The site on the nickel-type superoxide dismutase maturation protease from Blastocatellia posed a problem of mixed chemistry. Phenylalanine rings and aliphatic side chains lay among lysines, threonines and a histidine, spread over loops, strands and a short helix. A nanobody had to cover the nonpolar surface without stranding the polar groups beside it.

The target sequence was: MNGTLRKSTWQERLRFYSGFYFGFPRLRQLKIQGNSMSPTIEDGEIVLYVPRVEVKVGDIVLMPHPFKKSVKIVKRLSEIHPGGRLTLVGDNPAESTDSRTFGTISINSVQGRIECKW

The starting nanobody was: EVQLVESGGGLVQTGDSLRLSCAASGSISDFYILAWFRQAPGKQRELVARVAVDDSLLYADFAKVRFTISRDTAKQTVYLQMSSLRPEDTAVYYCAVEKDDRLYWGQGTQVTVSS

Computed backbone of the complex, before any changes:
């Protein structure tokens, strides 16, 4: 589960380009900076994410940094608490700033779910 | 590069107080999170306390009553005031700061509390 993020399929790459297929949900591209999700996602890797989706424990999620909204972070959803509070952790604890440091985050801050590597 | 230097650790008795200091290179106003962690022998590193750029605070349960995190922007320093120390507080205490979505660590300072 942890430590591996699958490669995109051809269908997912088409969803990234969404203009080829009306009605399909668009995938978005993101270049990962930092080592907080290593080895699952390494620094410099490109991933595809689905914006505005429901998330579950185990998903890798995209959201703004809790204390600087212009900065986006990518972490694994470890636990969902009452009231929609999330515990987020990086897959590389030694280099991750996450809920072990900043506490829980509102589910309403989630901007997307990482699906795969490009 | 961010450099952090902890000081103030040492050997103390149960019930004593200590103040740990962490001097940062550059302005601590540039960091979104300033934190203290600790690691006891055979245990994983755990949060003690953090202060965010918006002054919000988070304390571990063991620290809520006995420890206080603070900062002094004029001195570019983060403090951890520890009171009513117990043998189970024995650990290496690390200062940590977040800049550019990276967590930077000091070298740590040993706190040993004898019974």
């Amino acid at each position: 589960m942890n430590g591996t993020l699958r490669k995109s399929t051809w269908q997912e790459r088409l969803r990234f380009y969404s203009g080829f297929y009306f009605g399909f949900p668009r995938l978005r591209q993101l270049k990962i900076q930092g080592n907080s999700m290593s080895p699952t996602i390494e620094d410099g890797e490109i991933v595809l994410y689905v914006p505005r989706v429901e998330v579950k424990v185990g998903d890798i999620v995209l959201m703004p940094h809790p204390f600087k909204k212009s900065v986006k972070i990518v972490k694994r959803l470890s636990e969902i608490h009452p009231g929609g509070r999330l515990t987020l952790v990086g897959d590389n604890p030694a280099e991750s700033t996450d809920s072990r440091t900043f506490g829980t985050i509102s589910i309403n801050s989630v901007q997307g779910r990482i699906e795969c590597k490009w | 590069e961010v450099q952090l230097v902890e000081s103030g650790g040492g050997l103390v008795q149960t019930g004593d107080s200590l103040r740990l200091s962490c001097a940062a290179s550059g302005s601590i106003s540039d960091f979104y999170i300033l934190a203290w962690f600790r690691q006891a022998p055979g245990k994983q590193r755990e949060l003690v306390a953090r202060v965010a750029v918006d002054d919000s605070l988070l304390y571990a349960d063991f620290a809520k009553v006995r420890f206080t995190i603070s900062r002094d922007t004029a001195k570019q320093t983060v403090y951890l005031q520890m009171s009513s120390l117990r043998p189970e507080d024995t650990a290496v205490y690390y200062c940590a700061v977040e800049k550019d979505d990276r967590l930077y660590w000091g070298q740590g300072t040993q706190v040993t509390v004898s019974s």

All structures and effects on binding were computed predictions, not measurements. A script chose the changes and applied them to the incumbent, the best design up to that point. Residues were numbered sequentially along each chain, without an antibody numbering scheme.

The Tyr32→Gln variant, set against the starting design, was predicted to be a stronger binder. In CDR1, the tyrosine had rested against target His65 and Lys68 and hydrogen-bonded to the lysine. Glutamine gave up that bond but stayed against both residues and added target Phe67, while binder Asp100 gained a salt bridge to Lys68. The slimmer side chain may have freed the lysine to pair with CDR3. This variant became the incumbent.

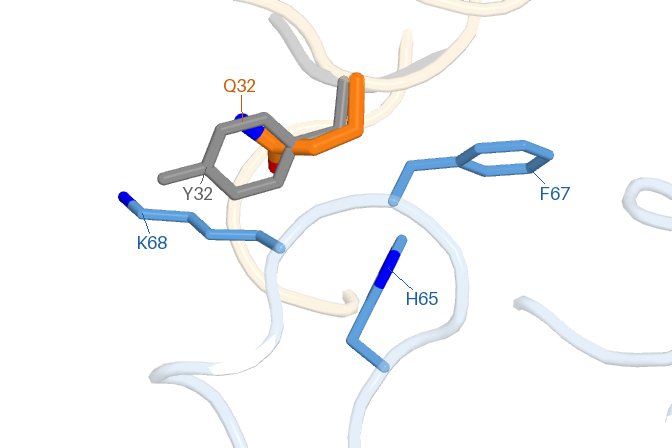
Tyr32→Gln is shown with the old side chain in gray, the new one in orange, and target His65, Phe67 and Lys68 in blue. Throughout, dashed lines are the polar contacts of just the one model drawn; a bond that most other predictions lack is treated as absent in the text.

Binding was evaluated for Leu58→Ile, which hurt it badly in the prediction. The CDR2 leucine had only grazed target Thr101, Phe102 and Gly103, yet with its isomer the nanobody could not be placed reliably. Such light contacts did not explain so large a loss. The incumbent stood.

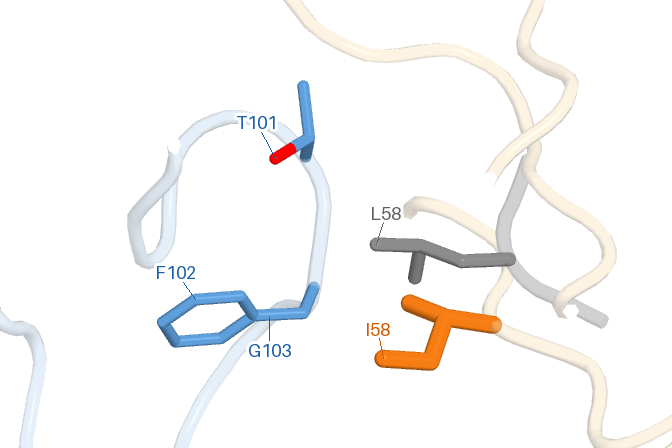
Leu58→Ile is shown beside target Thr101, Phe102 and Gly103.

For Leu58→Pro + Glu98→Met, predicted binding moved sharply downward, and no dependable complex emerged. Leu58 had been peripheral, but Glu98 in CDR3 had hydrogen-bonded to target His65 and lain against target Thr97. Methionine removed the carboxylate, and proline could have distorted the CDR2 backbone. Either might have been responsible, and neither was kept.

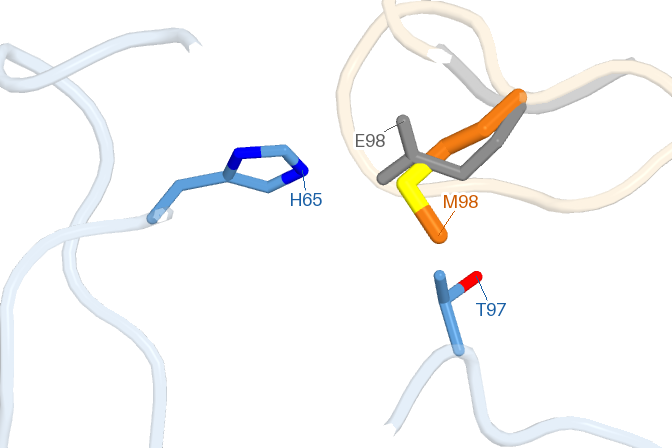
Glu98→Met is laid onto the earlier design's pose, with target His65 and Thr97.

The Leu58→Lys + Asp100→Asn variant was modelled as a stronger binder than the incumbent. Lysine settled against target Thr101, which leucine had only brushed. In CDR3, asparagine replaced the salt bridge to target Lys68 with a hydrogen bond and stayed against target Val71. A full charge at position 100 was apparently dispensable, although the gain could not be assigned to either change alone. Both were carried forward.

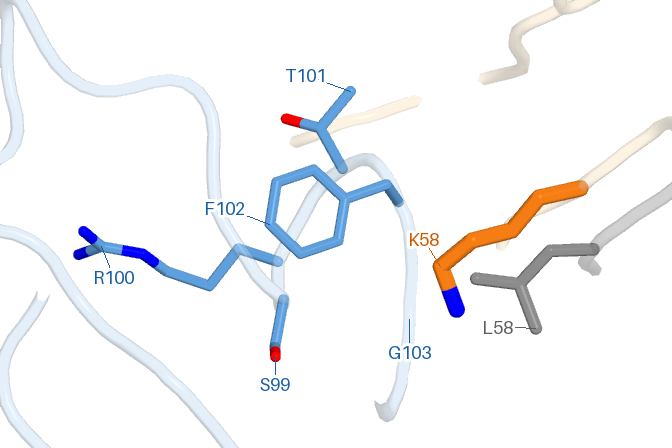
Leu58→Lys is shown with the target stretch from Ser99 to Gly103.

Evaluation of Arg102→Leu showed severe harm to predicted binding. This CDR3 arginine had made only glancing contact with target Gly34, so its contacts did not account for the lack of a credible complex afterwards. It may have mattered to the shape of its own loop. Arginine was retained.

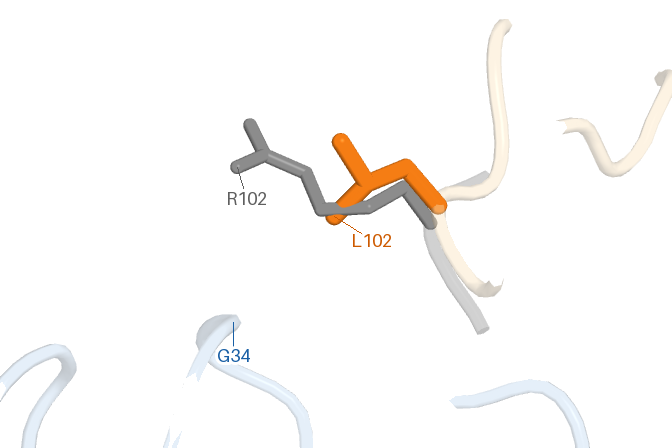
Arg102→Leu is overlaid on the earlier design's pose near target Gly34.

With Asp54→Glu + Asp101→His, computed binding fell steeply, and the nanobody's placement became uncertain. Asp54 in CDR2 had leaned on target Phe67, while Asp101 in CDR3 had contacted target Ile73 and formed a salt bridge with target Lys75. A mostly neutral histidine would be a poor partner for that lysine, though the longer acid at position 54 could also have contributed. The pair was discarded.

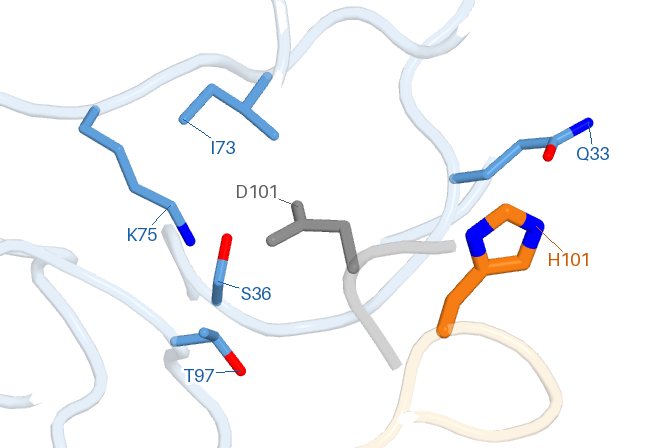
Asp101→His is shown with target residues including Ile73, Lys75 and Thr97.

The Glu98→Tyr variant, set against the incumbent, was predicted to be a far weaker binder and yielded no trustworthy structure. Glutamate had fitted against target His65 and Thr97, hydrogen-bonding to the histidine. A bulky, neutral phenol probably could not reproduce that arrangement, despite its hydroxyl. The change was dropped.

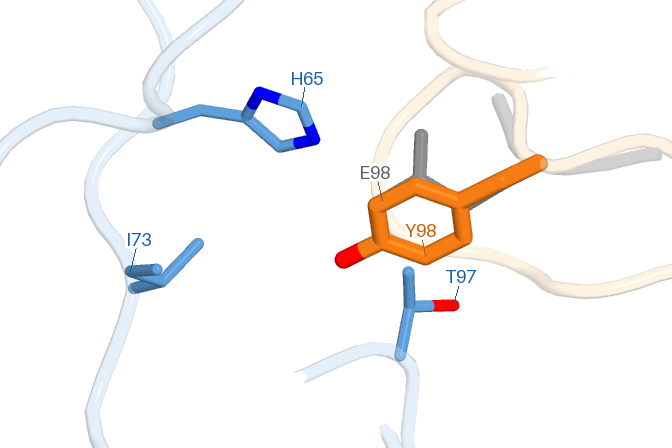
Glu98→Tyr is laid onto the earlier design's pose, with target His65, Ile73 and Thr97.

Binding was computed for Ser56→Tyr, which greatly weakened it. The CDR2 serine had scarcely reached target Phe67. An aromatic ring might in principle have stacked there, but no reliable binding geometry was found, and the old contact offered little explanation. Serine stayed.

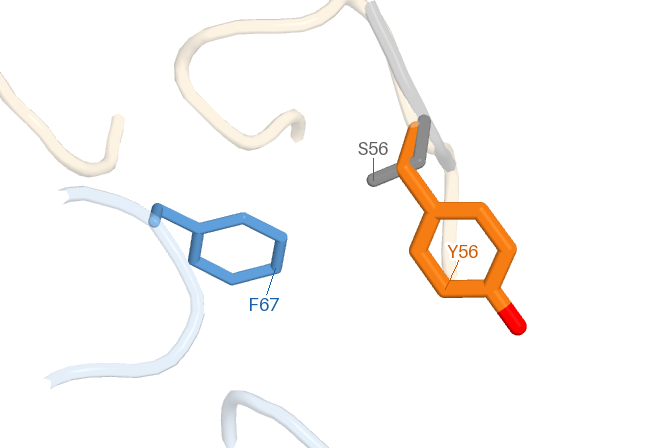
Ser56→Tyr is overlaid on the earlier design's pose beside target Phe67.

For Arg50→Gln + Leu103→Val, the predicted direction was strongly downward, with no convincing complex. Arg50 in CDR2 had hydrogen-bonded to the backbone of target Thr101 and Phe102 in the short helix, whereas Leu103 in CDR3 had skimmed target Ala94 through Thr97. Arginine suits the exposed carbonyls at a helix end, and the shorter, neutral glutamine may have fallen short of them. Its effect was not separated from the valine's, and both were rejected.

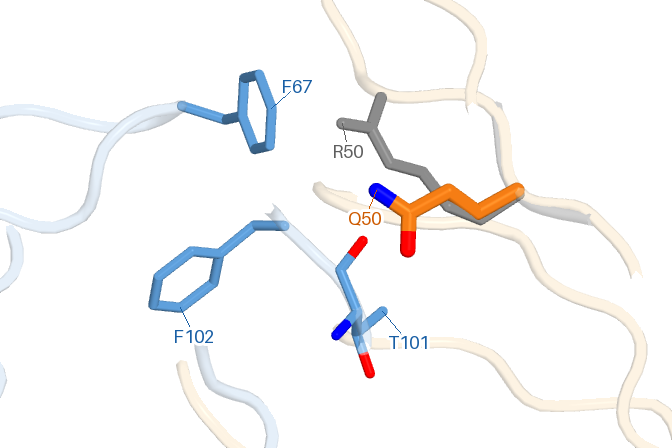
Arg50→Gln is laid onto the earlier design's pose, with target Phe67, Thr101 and Phe102.

The Asp54→Ala + Asp101→Glu variant was expected to bind far more weakly than the incumbent, and its position on the target was unresolved. Alanine trimmed the side chain that had met target Phe67. Glutamate preserved the charge that had paired with target Lys75 but extended it by a methylene. Keeping that charge was therefore not enough in this combination, which was set aside.

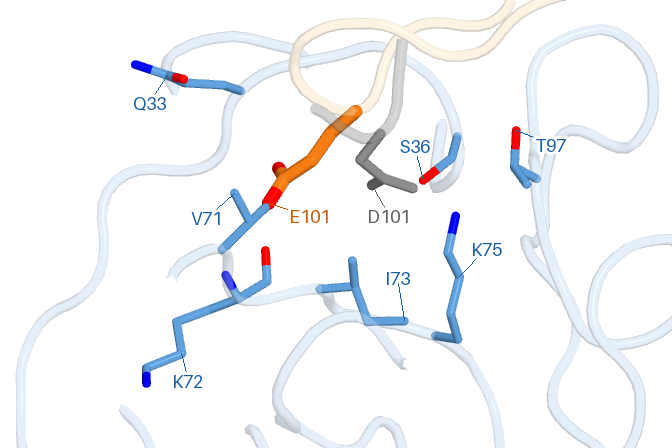
Asp101→Glu is shown with target residues including Val71, Lys72, Ile73 and Lys75.

Binding was evaluated for Asn100→Gln, which hurt it greatly in the model and left no well-defined complex. Asparagine had hydrogen-bonded to target Lys68 while resting on target Val71. Glutamine carries the same amide, and the shorter aspartate had also been accommodated here, so excess length was the likely problem. The incumbent kept asparagine.

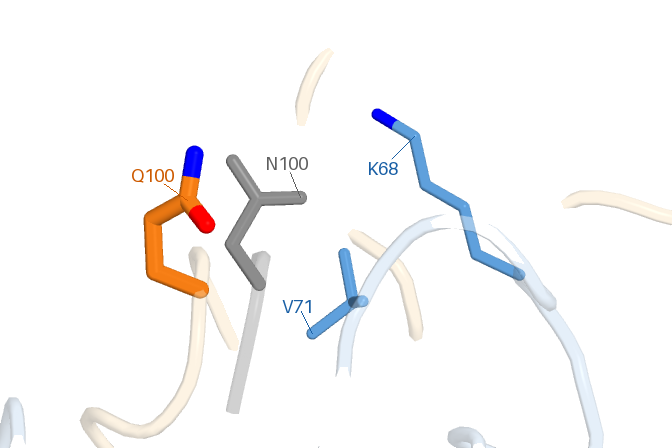
Asn100→Gln is shown beside target Lys68 and Val71.

With Ile33→Thr + Ala52→Trp, predicted binding dropped a long way, and the nanobody found no reliable seat. Ile33 in CDR1 had covered target Phe67, Thr101 and Phe102, and Ala52 in CDR2 had sat against Phe67. Threonine would offer those rings less nonpolar surface, while tryptophan might crowd them. The two effects could not be separated, and neither change was adopted.

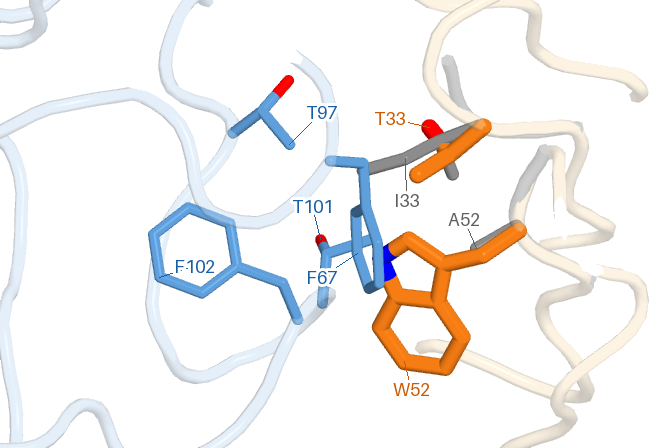
Ile33→Thr + Ala52→Trp is overlaid on the earlier design's pose, with target Phe67, Thr97, Thr101 and Phe102.

The Glu98→Asp variant, set against the incumbent, was predicted to be a far stronger binder. Aspartate no longer pressed against target His65 but kept the hydrogen bond to it and added one to target Thr97. Elsewhere, binder Leu103 came to rest on target Glu95, and binder Lys58 lost its hold on target Thr101. The shorter acid seemed to place its carboxylate where both histidine and threonine could use it. This variant became the incumbent.

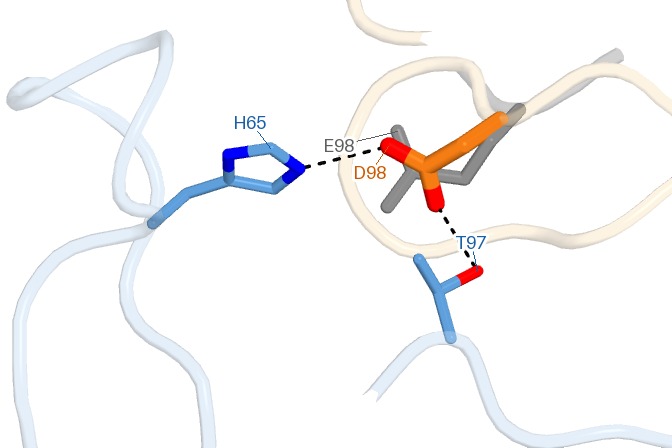
Glu98→Asp is shown with target His65 and Thr97.

Evaluation of Gln32→Trp showed a large loss of predicted binding. Tryptophan remained against target His65 and Lys68 but traded target Phe67 for Val71, and binder Asn100 lost both its hydrogen bond to Lys68 and its contact with Val71. The indole had plausibly displaced the asparagine. Binder Val53 now met Phe67, and binder Leu103 gained a backbone-to-backbone hydrogen bond with target Glu95, but these did not compensate. Glutamine was retained.

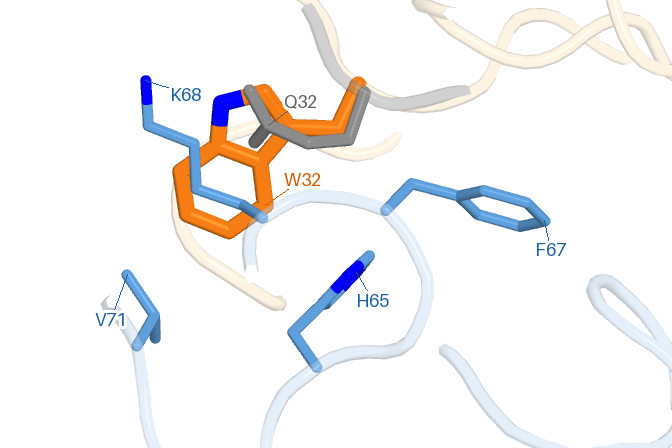
Gln32→Trp is shown with target His65, Phe67, Lys68 and Val71.

For Asp98→Ile, computed binding went sharply downward, without a credible bound arrangement. Isoleucine's side chain could not replace the aspartate's hydrogen bonds to target His65 and Thr97. Together with the earlier tyrosine result, this suggested a need for a compact polar partner, probably an acid. Aspartate stayed.

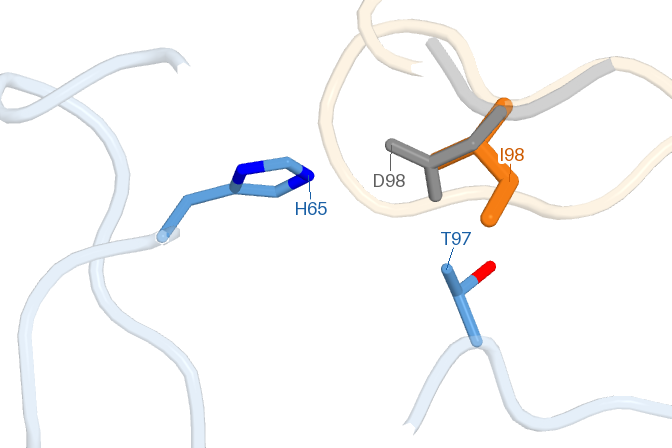
Asp98→Ile is laid onto the earlier design's pose beside target His65 and Thr97.

The Leu103→Ile variant was modelled as a weaker binder than the incumbent. Leucine had lain along target Glu95 and Ser96, whereas isoleucine kept only Glu95. Moving the branch toward the backbone apparently gave a poorer fit to this target loop. The change was not kept.

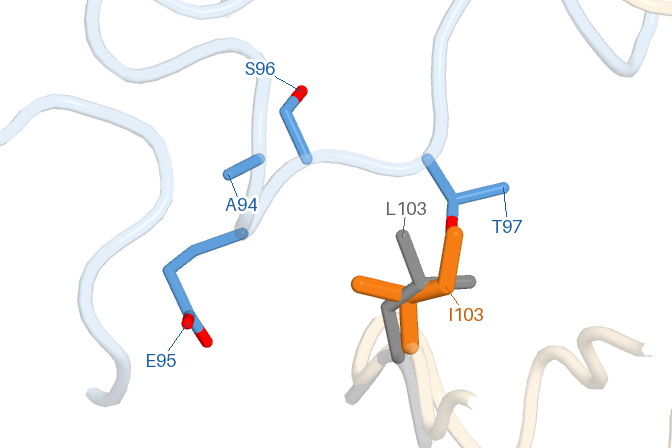
Leu103→Ile is shown with target Ala94, Glu95, Ser96 and Thr97.

Binding was evaluated for Ala52→Thr + Ser56→Phe, which was predicted to hurt it. Threonine still touched target Phe67, but the new phenylalanine found no lasting partner. Binder Arg50 lost its hydrogen bond to the backbone of target Phe102, and binder Asp54 came away from Phe67. Added bulk at either position may have shifted CDR2. The incumbent stood.

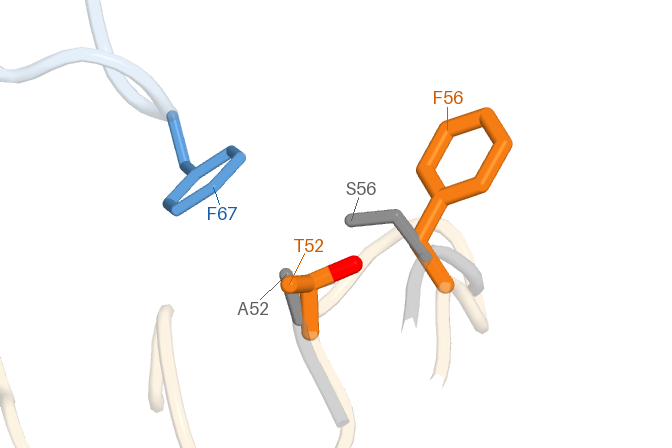
Ala52→Thr + Ser56→Phe is shown beside target Phe67.

With Asp54→Phe + Asp101→Leu, predicted binding declined steeply, and no dependable complex formed. The aspartates had adjoined target Phe67 and Ile73, respectively, so nonpolar replacements had plausible partners. Leucine, however, could not keep the salt bridge to target Lys75. That was one possible cause, but these positions were never changed separately. Both aspartates were retained.

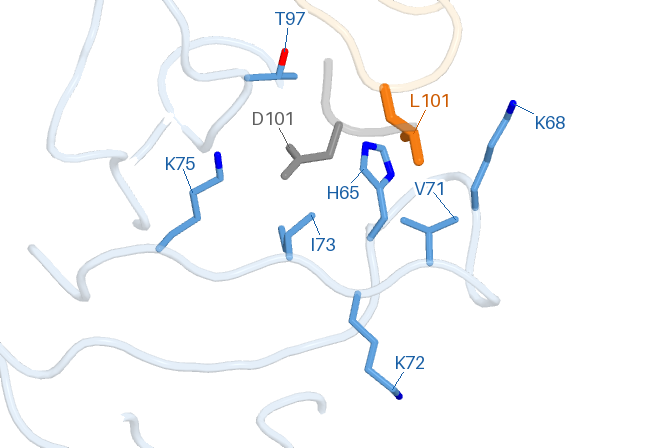
Asp101→Leu is shown with target residues including Val71, Ile73 and Lys75.

The best design overall carried Tyr32→Gln + Leu58→Lys + Glu98→Asp + Asp100→Asn. It was predicted to bind far more strongly than the starting nanobody, and its interface was modelled with confidence.

Its sequence was: EVQLVESGGGLVQTGDSLRLSCAASGSISDFQILAWFRQAPGKQRELVARVAVDDSLKYADFAKVRFTISRDTAKQTVYLQMSSLRPEDTAVYYCAVDKNDRLYWGQGTQVTVSS

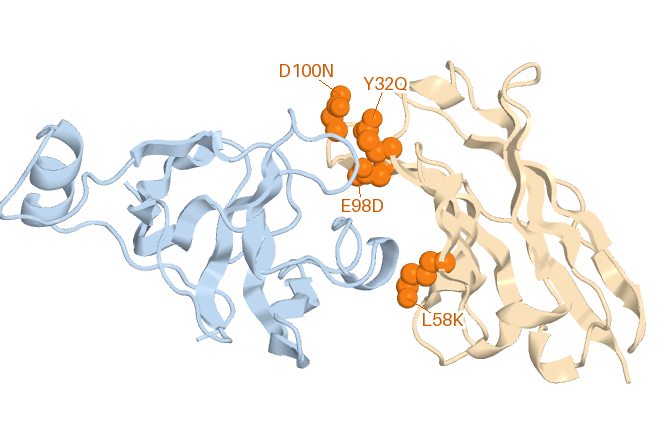
The whole final complex is shown with the target in pale blue, the binder in pale orange, and side chains that differ from the start as orange spheres.

Against this target, the predictions favored short polar side chains in CDR3. The clearest case was binder Asp98, which linked target His65 and Thr97. Binder Asn100 met target Lys68 and Val71, and binder Asp101 paired with target Lys75. In CDR1, glutamine at position 32 was preferred to tyrosine or tryptophan, probably because it left room for position 100 to engage the lysine.

The favored interface also surrounded target Phe67 with binder Ile33, Ala52 and Asp54, and used binder Arg50 to hold the backbone of the target helix. The evidence for these residues, as for Asp101, came only from contacts and paired changes. Along the neighboring target loop, binder Leu103 covered Glu95 and Ser96, and the nanobody's framework Trp105 hydrogen-bonded to the backbone of Ala94.

The predictions disfavored longer side chains at binder positions 98 and 100, nonpolar replacements for the acids, and added aromatic bulk at position 32 or in CDR2. They also argued against treating light contact as freedom to substitute, since single changes at binder positions 56, 58 and 102 each brought a large computed loss.